# Editing a nanobody against an XRE family regulator

The target is an XRE family transcriptional regulator from Gammaproteobacteria.

Target sequence: MSKKRDLFAEMMEGVEEMSAHREGKLTLRGDTLEDRPAPEISAQEIVALRQRLHMSQNVFARRIRTSTSTLRNWEQEKSKPNAQAALLIKLVEKFPDMVDRLSAV

Starting nanobody, numbered sequentially along the chain: QVQLVESGGGLVQPGGSLRLSCAASGFKFYLYEMNWVRQPPGKGLEWVSGIVSDGSLTTYADSVEGRFTIIRDNDKKMVYLQMTSLKTEDTAVYYCARENLDDDDEEGISPVVEGQGTQVTVSS

Predicted structure:
């Protein structure tokens, strides 16, 4: 049995399964990229996250590369993070190693 | 004006229990991590316990873990320290302290002590 020819036969059989996409049963992969609004994050959530990380405002602002005054305003509800900042803070909240990864870039 | 008023200290025998209270005012208490720190006779301040603003995480010094419990009540603006199995080494003035928002030390705790403290004496 030629391994090379059998491998191509197996690949072509996979292609046939894809193209046999069974008429009417197999659909295009239905992924739809939706426009998603920025995640919402409240002042209280920002404060709690920073505290769980055992960080002062000064340290946390440095780790997420914003000014301490900006972070203080977010925590005191004097302003809200923009979309990119909210997404970044949400990533830090969701993934335990994200703060360390931020240090590598 | 920020005020932290500690109470509940006293004289207790080894193995005994006490509950310390801290009444807070003059700031948005629900936004602050709160801590207990203590000063044993002739020594500097040492951190005892902390609790994050929403109460979801509590932390303890190795010397008190398993014996002390920190609790907060954001509605009443109170922090408590429930102490059990007290030892003579726990003798100290106990202070309630807020987190230091401006601390540059990523590896340490530098809570801000603002109250008068409450004396705990554990003695036979």
């Amino acid at each position: 049995m030629s391994k090379k020819r059998d491998l191509f036969a197996e690949m072509m059989e996979g292609v046939e399964e894809m193209s046999a996409h069974r008429e009417g049963k197999l659909t295009l992969r239905g992924d739809t990229l939706e426009d998603r609004p920025a995640p919402e994050i409240s002042a209280q959530e920002i404060v709690a996250l920073r505290q769980r990380l055992h960080m002062s405002q000064n340290v946390f602002a440095r780790r997420i590369r914003t000014s301490t005054s900006t972070l203080r305003n977010w925590e005191q509800e004097k302003s809200k993070p923009n979309a990119q900042a909210a997404l970044l803070i949400k990533l830090v909240e969701k993934f335990p190693d994200m703060v360390d990864r931020l240090s590598a870039v | 004006q920020v005020q932290l008023v500690e109470s509940g200290g006293g004289l207790v025998q080894p193995g005994g229990s006490l509950r310390l209270s801290c009444a807070a005012s003059g700031f948005k208490f629900y936004l602050y991590e709160m801590n207990w720190v203590r000063q044993p006779p002739g020594k500097g301040l040492e951190w005892v316990s902390g609790i994050v603003s929403d109460g979801s995480l509590t932390t303890y010094a190795d010397s008190v873990e398993g014996r002390f419990t920190i609790i907060r009540d954001n509605d009443k603006k109170m922090v408590y320290l429930q102490m059990t199995s007290l030892k003579t080494e726990d003798t100290a003035v106990y202070y309630c302290a807020r987190e230091n928002l401006d601390d540059d030390d990523e590896e340490g705790i530098s809570p801000v002590v603002e109250g008068q403290g409450t004396q705990v004496t554990v003695s036979s």

All structures and outcomes here are computational predictions, not experimental measurements.

## Around the target's Gln51

Step 1. What happens when the binder changes glutamate 33 to arginine, serine 53 to valine and glycine 108 to phenylalanine?

Prediction: The variant performs about the same in silico, so the starting design remains the incumbent, the best so far. Arg33 rests against target Gln51 as glutamate does. Val53 gives up serine's side-chain hydrogen bond to that residue but meets target Gln44, Val47 and Ala48, which may compensate. Phe108 finds no lasting partner.

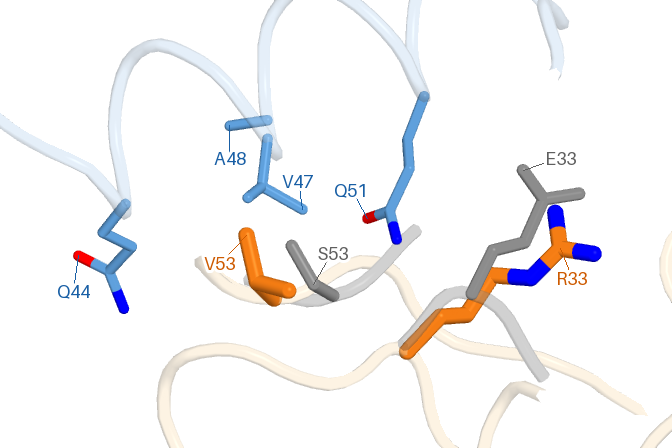
Serine 53 to valine and glutamate 33 to arginine, with old side chains gray, new ones orange, and target Gln44, Val47, Ala48 and Gln51 blue. Dashes in these pictures mark polar contacts in a single prediction; the description keeps to bonds found in a majority of the models.

## The binder's long loop

Step 2. How do tyrosine 30 to glutamine and leucine 101 to aspartate fare?

Prediction: The pair is computed to be unfavorable, and the variant cannot be placed reliably. In the incumbent, Tyr30 only grazes the target, while Leu101 lies against target Gln57. Putting a charge in place of that nonpolar contact may be the cost.

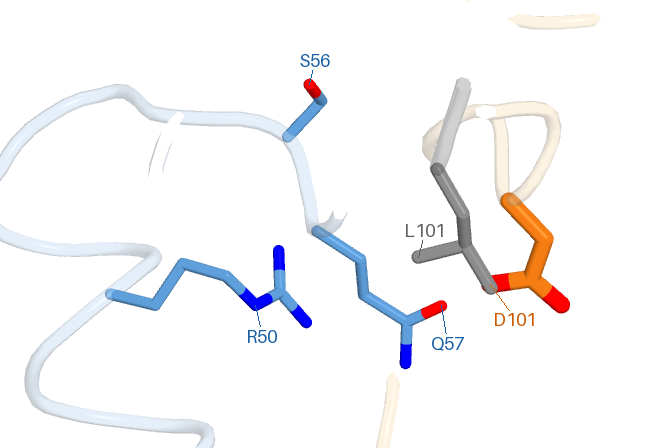
Leucine 101 to aspartate, overlaid on the earlier pose near target Arg50, Ser56 and Gln57.

Step 3. What about glutamate 106 to serine with serine 110 to threonine?

Prediction: The modelled interface improves, and both edits carry forward. Glu106 leans on target Val59, whereas Ser106 makes a backbone hydrogen bond with target Ser56. A small, neutral residue may let the loop settle more easily. Residue 110 has no steady contact before or after, though an indirect contribution is possible.

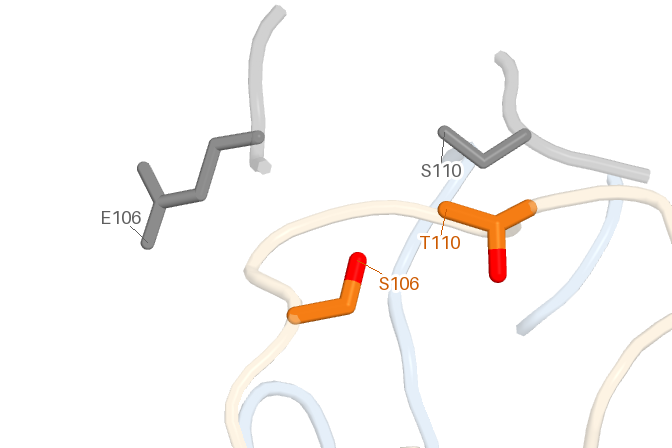
Glutamate 106 to serine and serine 110 to threonine, with the old binder overlaid on the new pose.

## Facing the target's Ala48 and Arg52

Step 4. What follows from tyrosine 32 to threonine and aspartate 54 to asparagine?

Prediction: They are predicted to destabilize the complex greatly, leaving its geometry uncertain. The incumbent's Asp54 touches target Ala48 and forms a salt bridge with target Arg52. Asparagine has a similar shape but lacks the charge for that bridge. Tyr32 only brushes target Gln51, but might support its own loop.

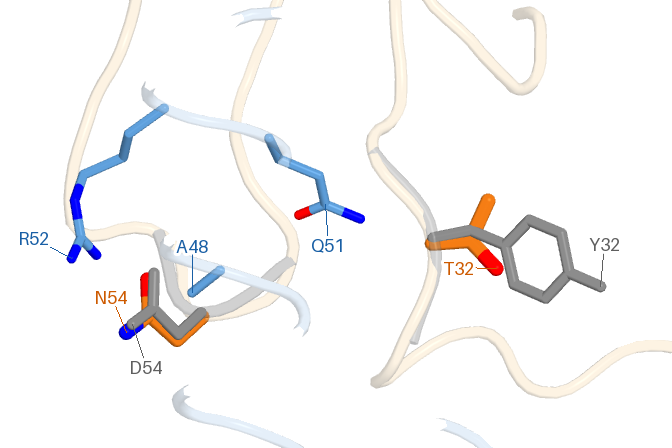
Aspartate 54 to asparagine and tyrosine 32 to threonine, overlaid on the earlier pose beside target Ala48, Gln51 and Arg52.

Step 5. How does the binder respond to valine 52 to serine, aspartate 54 to leucine and isoleucine 109 to serine?

Prediction: It underperforms badly in silico, with no dependable placement. In the incumbent, Val52 contacts target Gln51 and Arg52, and Ile109 contacts target Gln51, His54 and Met55. Serines would cover less of that surface, and leucine cannot replace Asp54's salt bridge.

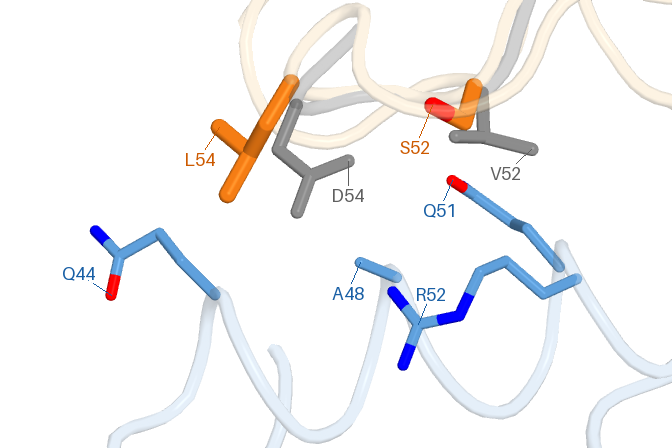
Aspartate 54 to leucine and valine 52 to serine, overlaid on the earlier pose near target Ala48, Gln51 and Arg52.

Step 6. What if aspartate 54 to valine accompanies serine 56 to glutamate?

Prediction: This is computed to be highly unfavorable, and no clear pose emerges. The incumbent holds target Arg52 through Asp54's salt bridge and a hydrogen bond from its own Ser56. A longer acid two positions along apparently cannot stand in for that arrangement.

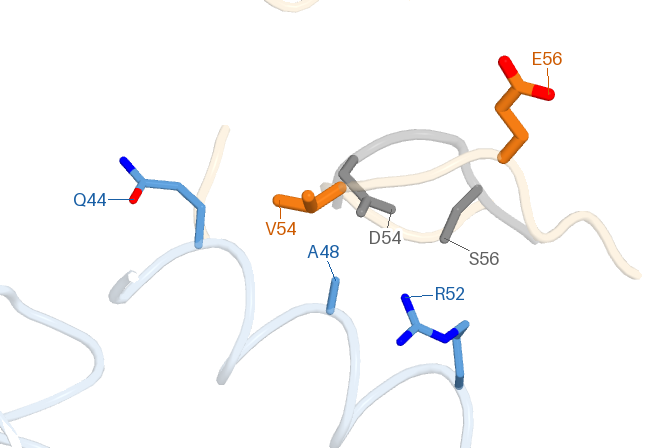
Aspartate 54 to valine and serine 56 to glutamate, overlaid on the earlier pose by target Gln44, Ala48 and Arg52.

## From the target's Gln51 across to Arg72

Step 7. What comes of glutamate 33 to methionine, leucine 57 to glutamate and aspartate 104 to glutamate?

Prediction: The trio outperforms in silico and becomes the incumbent. Met33 and Glu57 retain the contacts with target Gln51 and Arg52, respectively. Glu104 keeps the salt bridge to target Arg72 and now also lies against it, but drops a backbone hydrogen bond to target Asn58. Methionine's nonpolar surface may help, though no edit is tested alone.

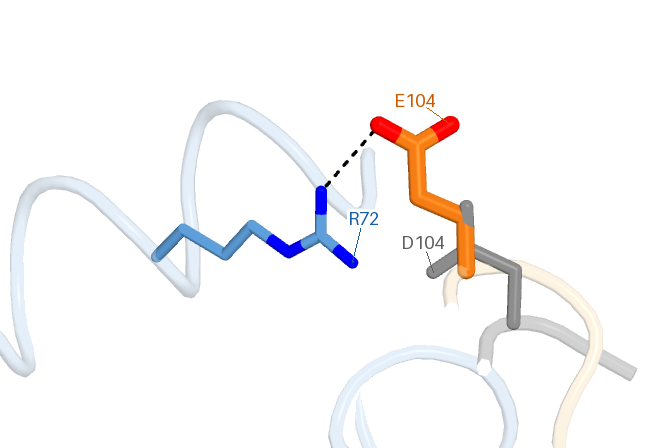
Aspartate 104 to glutamate beside target Arg72.

Step 8. Where do serine 53 to phenylalanine and glutamate 99 to aspartate lead?

Prediction: The modelled interface deteriorates sharply, and the pose becomes unreliable. The incumbent's Ser53 and Glu99 both hydrogen-bond to target Gln51, and Glu99 forms a salt bridge with target Arg50. Phenylalanine may crowd the helix, while the shorter aspartate may not reach its partners.

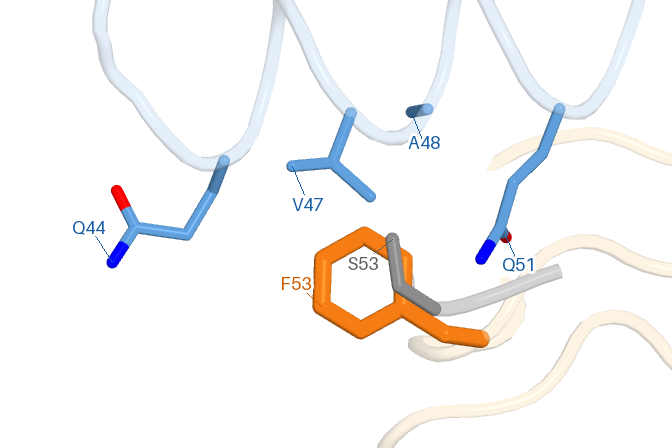
Serine 53 to phenylalanine with target Gln44, Val47, Ala48 and Gln51.

Step 9. And serine 53 to methionine with aspartate 103 to glutamate?

Prediction: A large destabilization is predicted, without a trustworthy structure. Asp103 makes only glancing contact with target Arg72, so suspicion falls more on Met53, which adds bulk and lacks the hydroxyl that bonds to target Gln51.

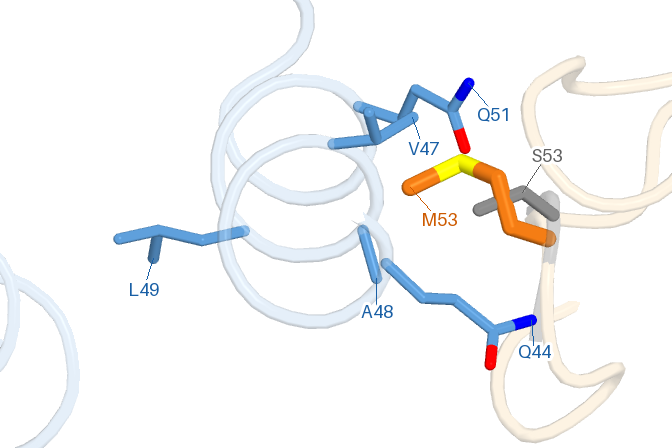
Serine 53 to methionine, overlaid on the earlier pose near target Gln44, Val47, Ala48 and Gln51.

Step 10. What do valine 52 to leucine and leucine 101 to tyrosine do?

Prediction: Together they are computed to be strongly unfavorable. Tyr101 keeps the contact with target Gln57 and adds target Gln76, but Leu52 loses valine's contact with target Ala48. The binder's Asp54 and Ser56 also lose their bonds to target Arg52, suggesting that the larger Leu52 displaces its neighbors.

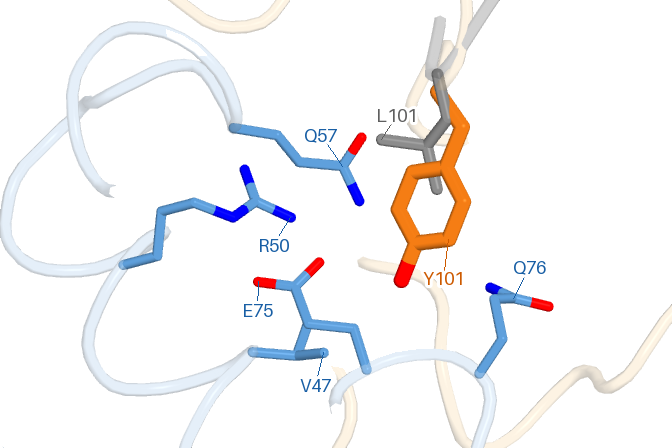
Leucine 101 to tyrosine among target Arg50, Gln57, Glu75 and Gln76.

Step 11. How about methionine 33 to phenylalanine and glutamate 104 back to aspartate?

Prediction: These edits are predicted to stabilize the complex, and both are kept. Phe33 takes over the contact with target Gln51, perhaps offering its amide a flatter surface. Asp104 no longer lies against target Arg72 but preserves the salt bridge. Nearby, binder Glu107 gains a backbone-to-backbone hydrogen bond with target Ser56.

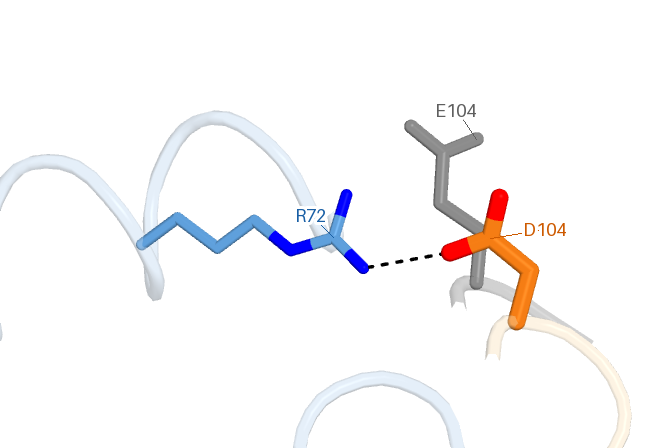
Glutamate 104 to aspartate beside target Arg72.

Step 12. What results from phenylalanine 33 to glutamate, glutamate 57 to aspartate and isoleucine 109 to proline?

Prediction: The variant heavily underperforms in silico and has no convincing pose. In the incumbent, Phe33 and Ile109 both touch target Gln51, while Glu57 is hardly engaged. Earlier designs accommodate Glu33, so proline, which restricts the backbone and removes isoleucine's branched surface, is a plausible cause.

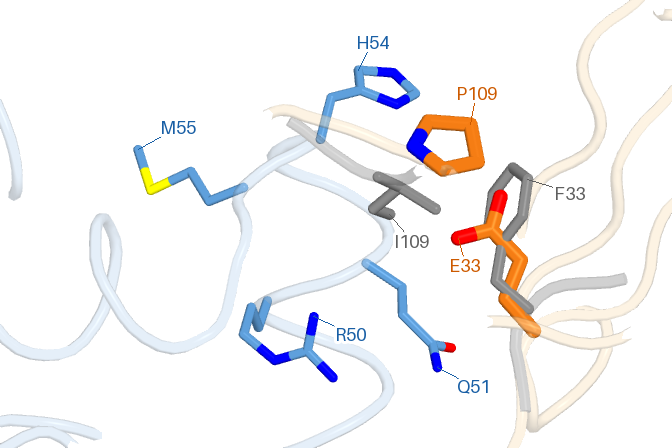
Isoleucine 109 to proline and phenylalanine 33 to glutamate near target Arg50, Gln51, His54 and Met55.

## The target's Ser56 loop and its flanking helices

Step 13. What is the effect of glutamate 57 back to leucine and glutamate 107 to tyrosine?

Prediction: The modelled interface improves, giving a new incumbent. Leu57 restores close contact with target Arg52. Like glutamate, Tyr107 pairs its backbone with target Ser56 and covers target Val59, but it adds further backbone bonding to that serine and a hydrogen bond to target Arg63. A ring tipped with a hydroxyl seems suited to this partly nonpolar, partly charged patch.

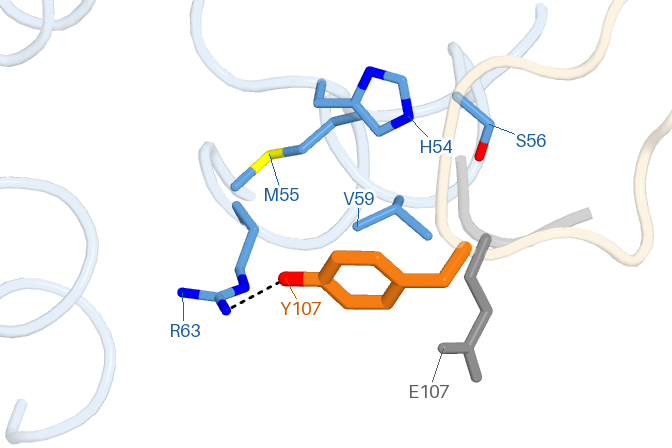
Glutamate 107 to tyrosine with target Ser56, Val59 and Arg63.

Step 14. How do leucine 31 to asparagine and serine 53 to glutamate compare with the incumbent?

Prediction: They are computed to be very unfavorable, and the binder's placement is unresolved. The incumbent's Leu31 rests on target Gln44 and makes a backbone hydrogen bond to target Gln51. Asparagine offers less nonpolar surface, and glutamate may fit poorly where Ser53 bonds to the same Gln51.

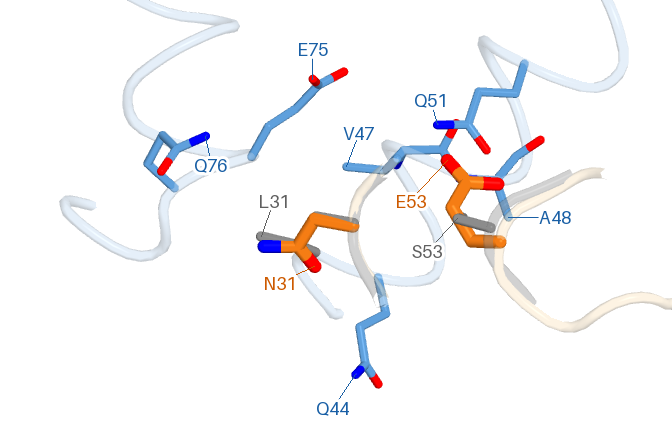
Leucine 31 to asparagine and serine 53 to glutamate, overlaid on the earlier pose near target Gln44, Val47, Ala48 and Gln51.

Step 15. What happens with glutamate 99 to aspartate and serine 106 to aspartate?

Prediction: The modelled interface deteriorates markedly. Neither aspartate holds a steady contact: residue 99 loses target Arg50 and Gln51, and residue 106 loses target Ser56. The backbone pairing of binder Tyr107 goes too. Since Asp99 keeps the charge, reach probably matters there.

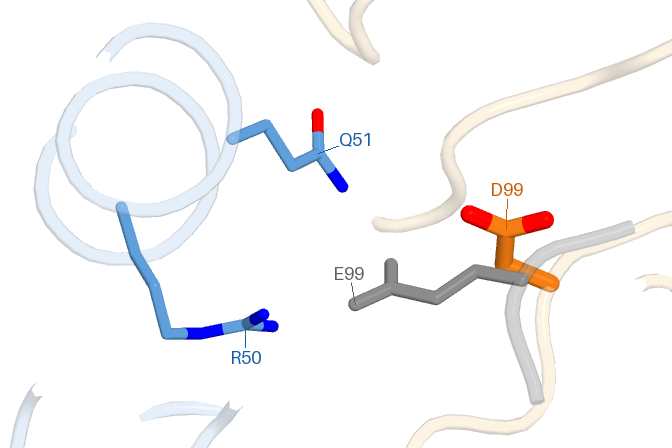
Glutamate 99 to aspartate with target Arg50 and Gln51.

Step 16. What about tyrosine 107 to aspartate plus isoleucine 109 to proline?

Prediction: The pair is predicted to destabilize the complex severely. The pose shifts, with residue 107 leaving target Ser56, Val59 and Arg63, and residue 109 leaving target Gln51 and His54. This stretch of the loop may help set the binder's orientation.

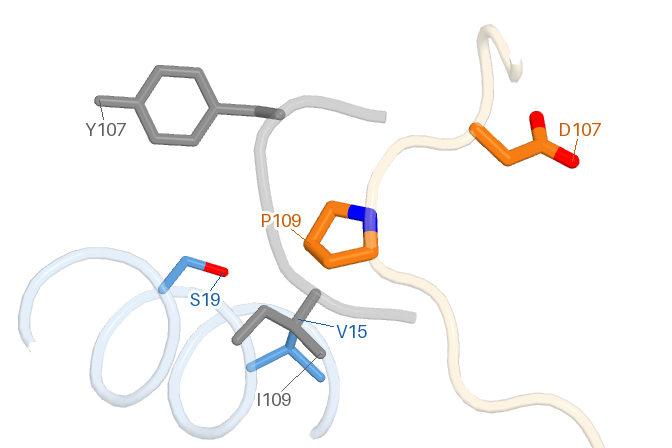
Tyrosine 107 to aspartate and isoleucine 109 to proline, with the old binder overlaid on the new pose and target Val15 and Ser19 drawn.

Step 17. Where do leucine 57 to asparagine and tyrosine 107 to leucine leave the design?

Prediction: It underperforms by a wide margin in silico, with too uncertain a pose to read new contacts. Leucine cannot supply tyrosine's hydrogen bond to target Arg63, and asparagine may fit against target Arg52 less well than Leu57.

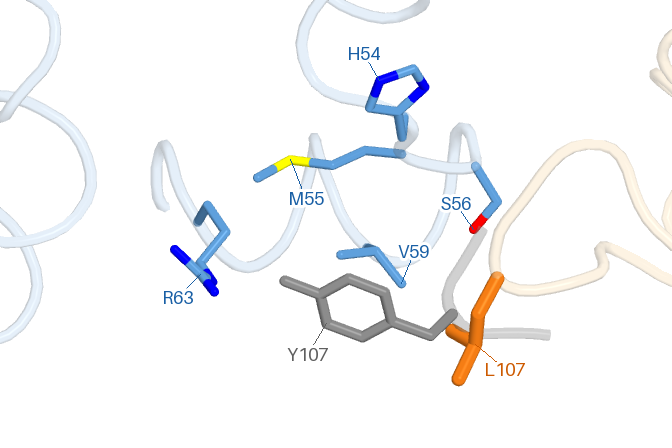
Tyrosine 107 to leucine near target Ser56, Val59 and Arg63.

Step 18. What follows from tyrosine 30 to lysine, phenylalanine 33 to methionine and serine 106 to glutamate?

Prediction: The combination is computed to be strongly unfavorable. Lys30 gains a backbone hydrogen bond to target Gln44, and Met33 still meets target Gln51. However, Glu106 and Tyr107 each lose backbone bonding to target Ser56, again suggesting that a small, neutral residue suits position 106.

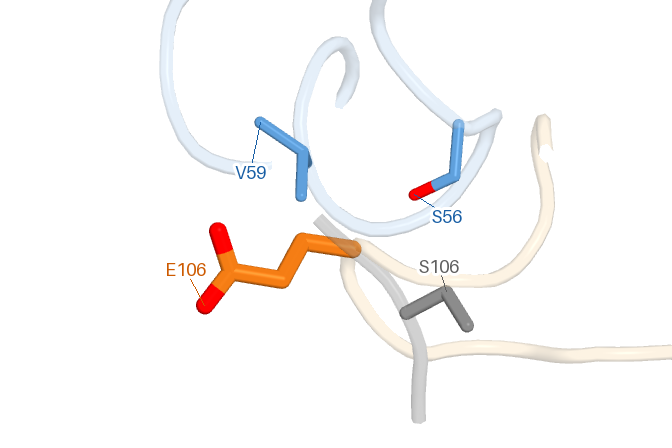
Serine 106 to glutamate beside target Ser56 and Val59.

Step 19. How do serine 53 to threonine, glutamate 99 to tryptophan and glycine 108 to methionine fare?

Prediction: The modelled interface deteriorates greatly, and no credible pose is found. Tryptophan cannot reproduce Glu99's salt bridge with target Arg50. Threonine keeps a hydroxyl but adds a branch near target Gln51, and methionine adds bulk where Gly108 skims the target's loop. Any of these could contribute.

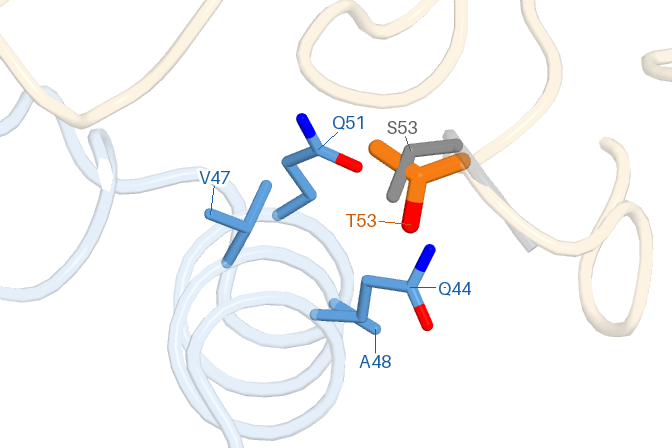
Serine 53 to threonine, overlaid on the earlier pose by target Gln44, Val47, Ala48 and Gln51.

## The whole interface

The best design is the incumbent from step 13, which far outperforms the start in silico. It carries glutamate 33 to phenylalanine, glutamate 106 to serine, glutamate 107 to tyrosine and serine 110 to threonine, and its interface is predicted with confidence.

Final sequence: QVQLVESGGGLVQPGGSLRLSCAASGFKFYLYFMNWVRQPPGKGLEWVSGIVSDGSLTTYADSVEGRFTIIRDNDKKMVYLQMTSLKTEDTAVYYCARENLDDDDSYGITPVVEGQGTQVTVSS

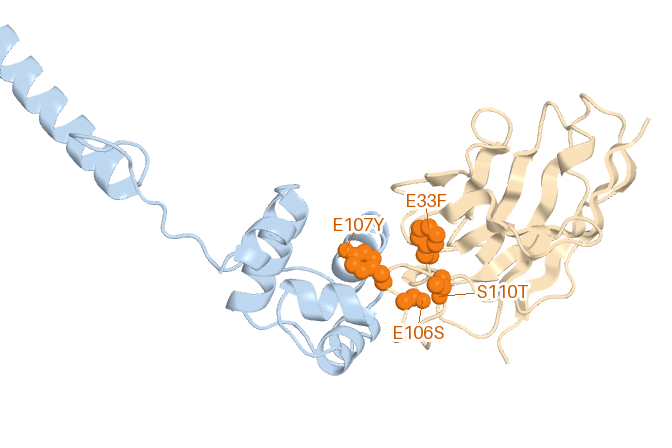
The final complex, with the target pale blue, the binder pale orange and side chains that differ from the start as orange spheres.

Because the edits come in groups, preferences at single positions are inferences. The predictions favor a binder that surrounds target Gln51, with hydrogen bonds from Leu31's backbone, Ser53 and Glu99, and nonpolar surface from Phe33, Val52 and Ile109. They also favor acids placed to meet the target's arginines: Glu99 for Arg50, Asp54 for Arg52, and either aspartate or glutamate at 104 for Arg72. Along target Ser56, they favor backbone bonding by a small, neutral Ser106 and by Tyr107, whose side chain also reaches target Val59 and Arg63.

In the binder, the predictions argue against removing the charge at 54, shortening the acid at 99, or placing an acid at 106 or proline at 109. Position 53 looks safest as serine: valine is tolerated in one combination, but every variant with a long or aromatic side chain there is computed to be far less favorable.